# Substitutions in a minibinder against nicotinamide-nucleotide adenylyltransferase

A protein surface that mixes hydrocarbon, charged groups and exposed backbone poses a problem: a binder must displace water without leaving polar atoms unpaired. Here that surface belonged to nicotinamide-nucleotide adenylyltransferase from Pyrodictiaceae, and the binder was a helical protein of 63 residues. All structures and outcomes were computed, and none was checked by experiment.

Target sequence: MYLTDILNFLAYSSSLDEGLSNLSNALFNVSKASLIKRLDNVNSSPSRGCSVASRCVYVGRFQPPHCGHLHVIKWALQYCDELIIVVGSAQESYTLKNPFTAGERLEMLRLALADEGLDISRFWLIPLQDIAMNSVWVRYLEVNLPKFNRAVSRNPLVVKLFRDYGYEVLIPPAYKREVCSGTRIRQLMLSNDSRWEKLVTPSVAEYIRHIGGVERIVLLAHGD

Starting binder: MSEEEKDEAQDELYDLLFKHVNGEPEEIVLKQMKKVFEKYGIPVEDKKILLLLRFVKEMAEEQ

Each step altered the reference, meaning the best design so far, and was compared with it.

## Step 1: E58I

Isoleucine replaced E58 in binder helix 3, whose contacts were unknown because the starting design could not be placed reliably on the target. The variant came out behind in the prediction and was dropped. It also lacked a dependable placement, leaving no structural explanation.

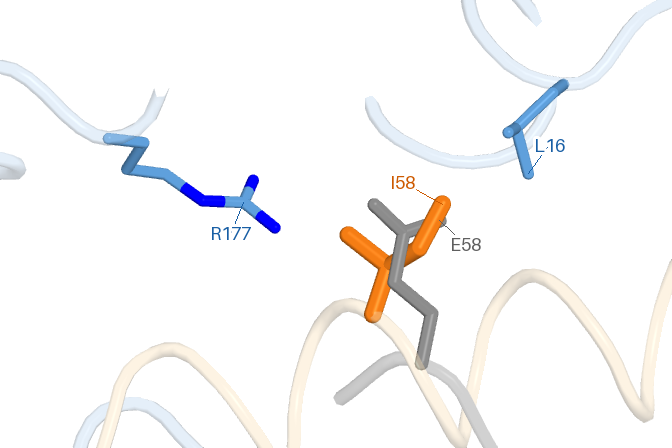
E58I is shown near target L16 and R177, with the old side chain gray, the new one orange and target residues blue. Only one of the repeated predictions is pictured each time, with dashes for its possible hydrogen bonds; the text follows the consensus of the predictions, so the two can differ.

## Step 2: Q10S/F55Y

This step changed Q10 in helix 1 and F55 in helix 3, neither with assignable contacts. The pair came out ahead in the prediction and became the reference. Binder S10 lay against target L3, while Y55 met target F9, L16, L20, L23 and P156. Tyrosine plausibly suited this nonpolar patch, but neither substitution was tested alone, so the credit could not be divided.

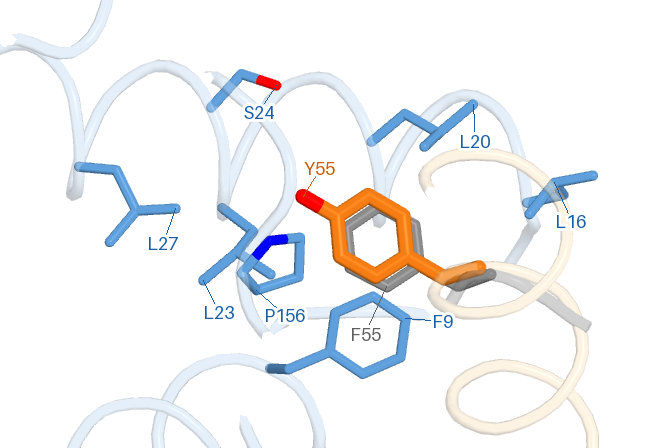
F55Y is shown among target F9, L16, L20, L23 and P156.

## Step 3: M59E

Glutamate replaced M59 of helix 3, which had rested against target L20, R154, N155 and P156. The prediction put this variant far ahead, and it was carried forward. E59 retained contact with R154 and P156 and formed salt bridges with target R154 and R177. Its carboxylate probably complemented a positive patch that neutral methionine could only cover.

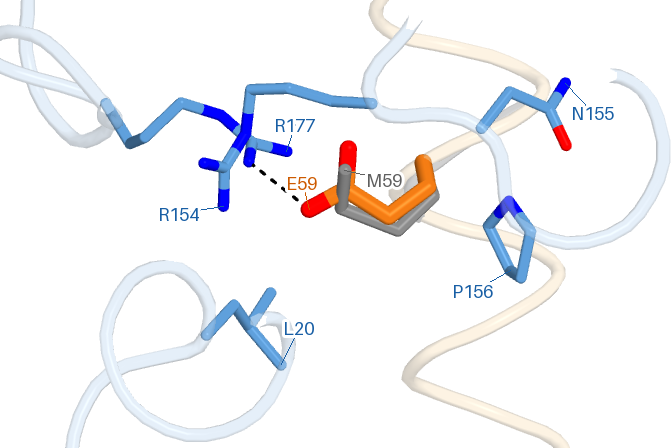
M59E is shown with target R154, N155, P156 and R177.

## Step 4: F18D

In helix 1, F18 touched target N134, L157 and L161 before its change to aspartate. The design fell behind in the prediction, so F18 stayed. D18 hydrogen-bonded to N134 but left both leucines, and binder L17 also lost L157. The missing nonpolar contact apparently outweighed the gains, which included a salt bridge from binder D11 to target K160.

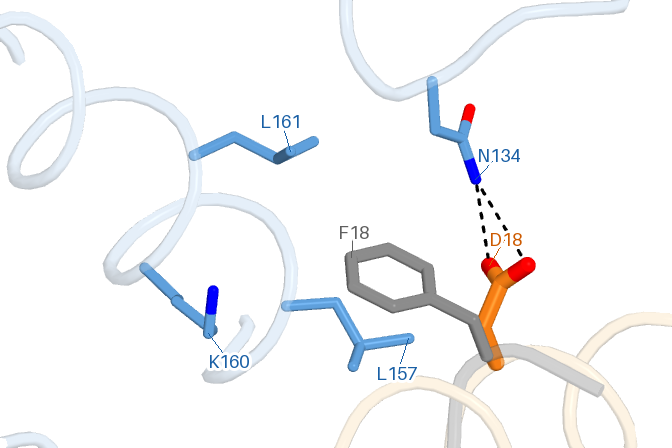
F18D is shown beside target N134, L157, K160 and L161.

## Step 5: Q63K

Lysine replaced the binder's terminal Q63, which hydrogen-bonded to target N155 and the backbone of target V59 and R61. This variant came out far behind in the prediction and was discarded. K63 touched target V59 and G60 and formed a salt bridge with D130, but the hydrogen bonds disappeared, as did the bridge from binder E59 to target R154. The new ion pair seemingly could not repay those losses.

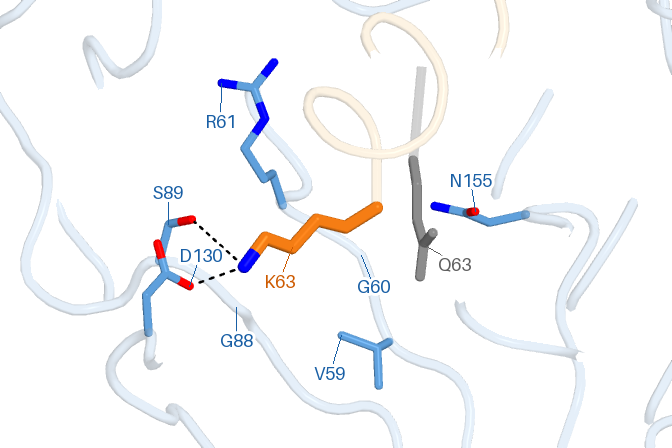
Q63K is shown with target V59, G60, R61, D130 and N155.

## Step 6: F18V

Binder F18, still against target N134, L157 and L161, was next shortened to valine. The result trailed far behind the reference in the prediction. V18 reached only L157, and binder Y14 lost target Y2 and I6. Both replacements suggested that the ring's reach mattered, although the contacts did not settle why valine fared worse than aspartate.

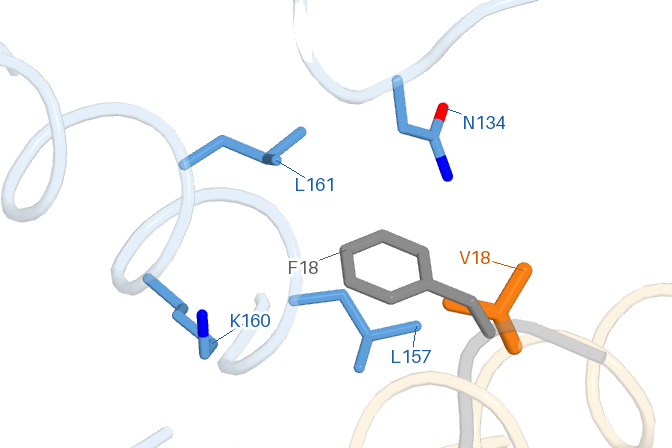
F18V is shown facing target N134, L157, K160 and L161.

## Step 7: Q63Y

Tyrosine was tried in place of binder Q63, the hydrogen-bonding partner of target V59, R61 and N155. It finished behind in the prediction, and glutamine remained. Y63 lay against those residues and G60 and preserved the backbone bond to R61, but lost the bonds to V59 and N155. Keeping part of the network may explain why it cost less than lysine.

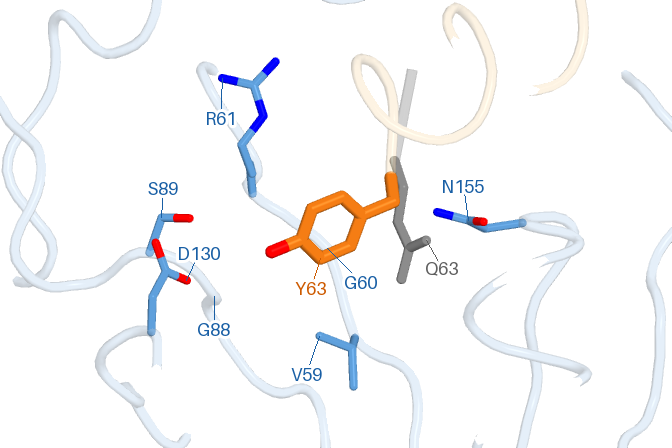
Q63Y is shown near target V59, G60, R61 and N155.

## Step 8: L52F

L52 of helix 3, in contact with target F9 and L10, was enlarged to phenylalanine. The substitution came out ahead in the prediction and entered the reference. F52 kept both partners and added target I6, probably filling the hydrophobic surface more completely. Nearby contacts also rearranged: binder Y55 gained target Y12 and S13, while binder K48 lost its hydrogen bond to the S13 backbone.

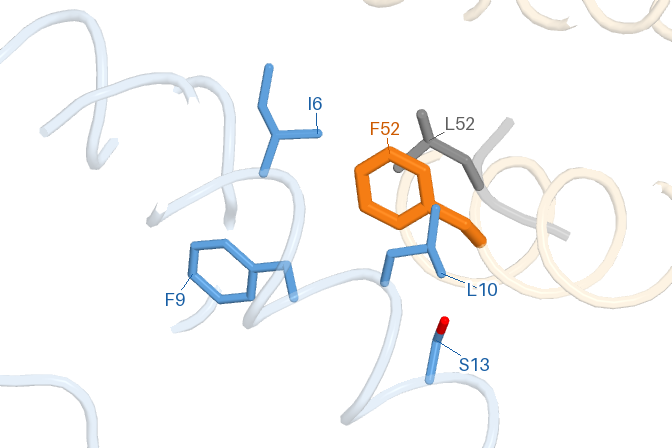
L52F is shown against target I6, F9, L10 and S13.

## Step 9: E62S

Serine replaced E62 of helix 3, which touched target S181 and hydrogen-bonded to H66 and the G182 backbone. In the prediction the variant landed far behind, and it was set aside. S62 only grazed H66 and G182. Although polar, serine was probably too short to reach these partners.

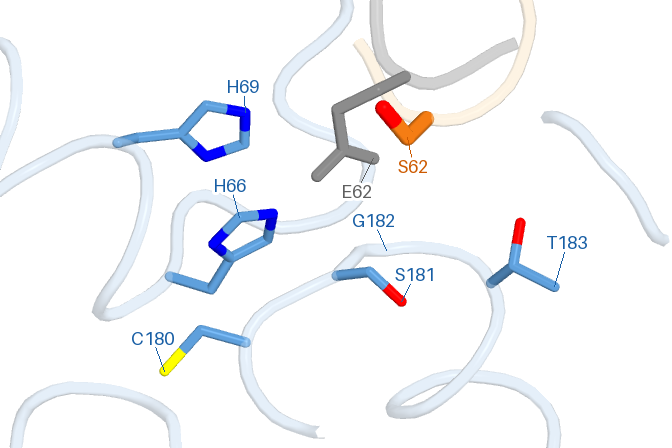
E62S is shown with target H66, S181 and G182.

## Step 10: E62L

The same glutamate, with its contacts to target H66, S181 and G182, was changed to leucine. This too came out far behind in the prediction, and the binder could no longer be positioned reliably. Leucine's side chain cannot accept hydrogen bonds, which may have removed an anchor.

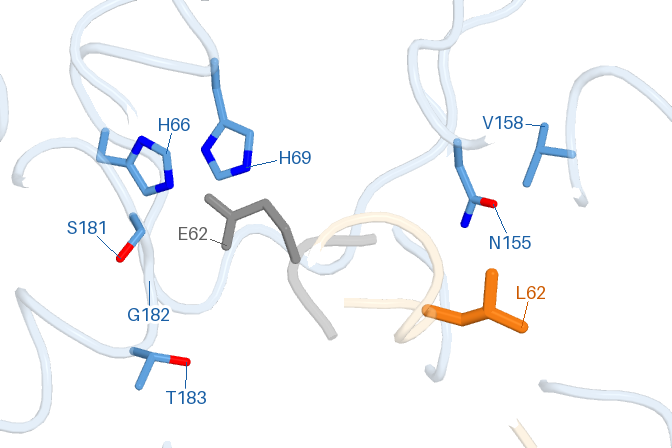
E62L, overlaid on the earlier design's pose, is shown near target H66, S181 and G182.

## Step 11: S10F

Phenylalanine replaced S10 of helix 1, which sat against target Y2 and L3. The prediction placed the variant far behind, so serine was kept. No trustworthy binding arrangement emerged. A bulky ring may not have fitted so close to the target helix, an idea compatible with step 2 but unproven.

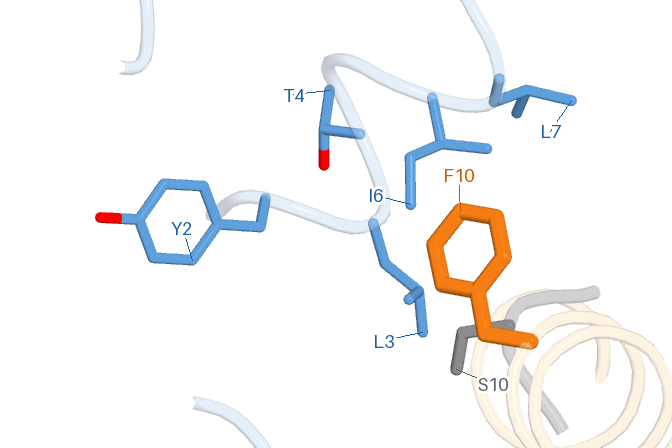
S10F is shown beside target Y2, L3, I6 and L7.

## Step 12: E61R

Binder E61 in helix 3, whose backbone hydrogen-bonded to target R61, was changed to arginine. The charge reversal ended far behind in the prediction and was not retained. The backbone bond survived, so the contacts did not explain the result. Repulsion from nearby target K97 was one possibility.

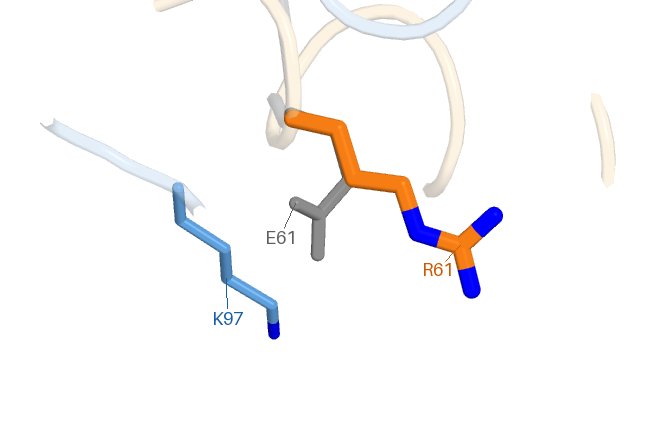
E61R is shown with target K97.

## Step 13: A60Q

A60 of helix 3, which only brushed target N155, was extended to glutamine. This design moved ahead in the prediction and became the reference. Q60 hydrogen-bonded to N155, suggesting that the longer amide side chain reached a polar partner that alanine could not use.

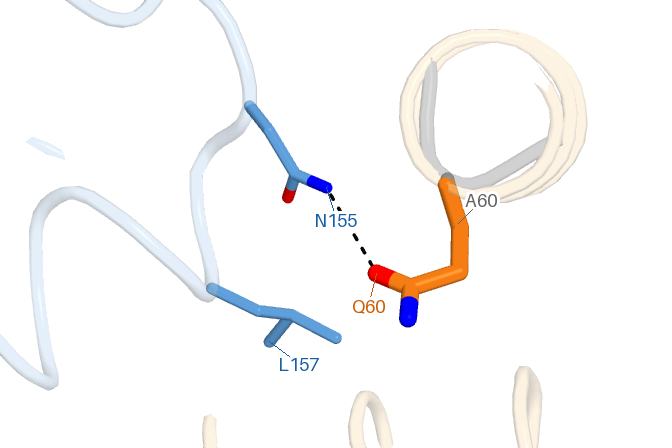
A60Q is shown next to target N155 and L157.

## Step 14: E62M

Methionine replaced binder E62, which engaged target H66, S181 and G182 and now also shared a backbone hydrogen bond with target R61. The variant came out far behind in the prediction, and glutamate stayed. M62 made only glancing contact with target H69, R177, C180 and S181, and binder Q63 lost target V158. Together with serine and leucine, this implied that the position needed both length and a hydrogen-bond acceptor.

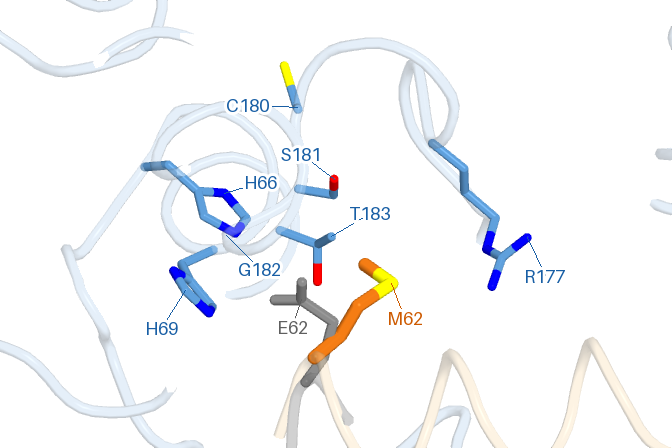
E62M is shown among target H66, H69, R177, C180, S181 and G182.

## Step 15: F52L

Binder F52, lying on target I6, F9 and L10, was returned to leucine. The reversion fell behind in the prediction and was dropped. L52 lacked the I6 contact, and binder K47 lost its salt bridge with target D17, although binder K48 regained its bond to target S13. As in step 8, the larger ring appeared to fit better.

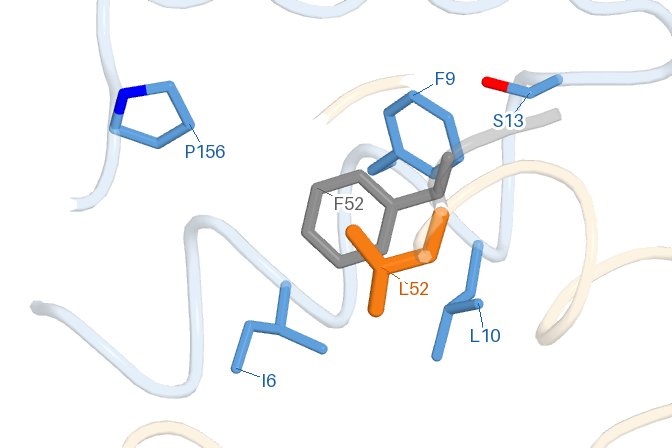
F52L is shown with target I6, F9, L10 and S13.

## Step 16: F37Y

F37 of helix 2, which touched target L10, gained a hydroxyl by conversion to tyrosine. The prediction left this variant far behind the reference. The binder shifted: Y37 met target L23, binder K6 and I42 lost target L3, and binder V44 lost target L10. The hydroxyl was probably hard to accommodate in these nonpolar surroundings.

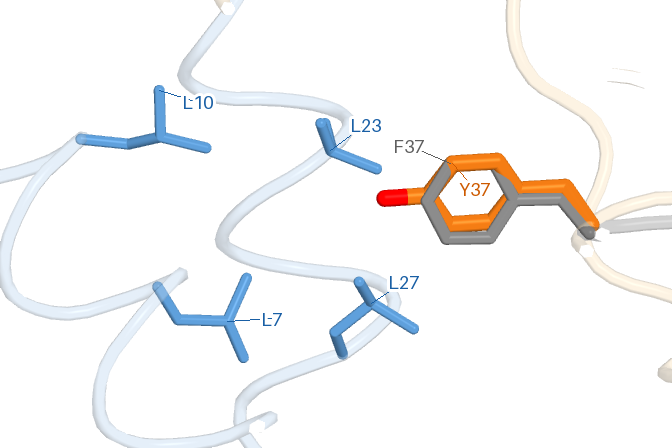
F37Y is shown near target L7, L10, L23 and L27.

## The Q10S/L52F/F55Y/M59E/A60Q design

The best design overall was the reference established in step 13. It came out far ahead of the start in the prediction, with a confidently modelled interface.

Final binder: MSEEEKDEASDELYDLLFKHVNGEPEEIVLKQMKKVFEKYGIPVEDKKILLFLRYVKEEQEEQ

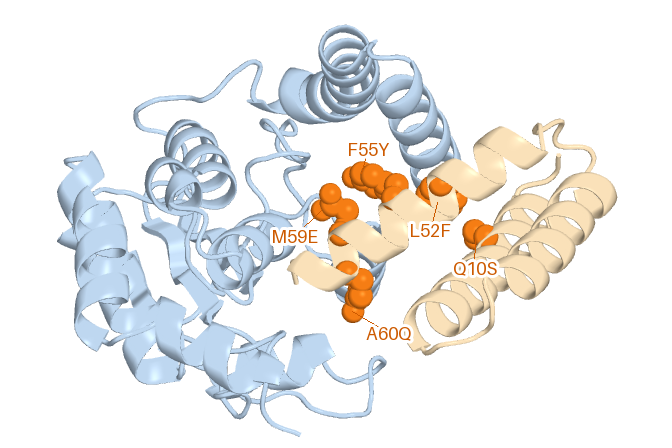
The final complex is shown with the target pale blue, the binder pale orange and side chains that differ from the start as orange spheres.

## What the predictions favored

On the nonpolar part of the site, the predictions favored large aromatic side chains. Binder F52 covered target I6, F9 and L10, binder F37 met target L10, and binder F18 spanned target L157 and L161. Binder Y55 against target F9, L16 and P156, and the small S10 against target Y2 and L3, were favored as a pair.

On the polar part, they favored acids and amides at the binder's C-terminal end. E59 paired with target R154 and R177, E62 hydrogen-bonded to target H66 and G182, and Q60 reached target N155. Glutamine was also preferred at position 63, beside target V59 and R61. In the final model, binder E58 and E61 formed salt bridges with target R177 and K97, respectively.

The predictions disfavored removing or reversing these negative charges, replacing Q63 with lysine or tyrosine, shrinking F18 or F52, placing a bulky ring at position 10, and adding a hydroxyl to F37.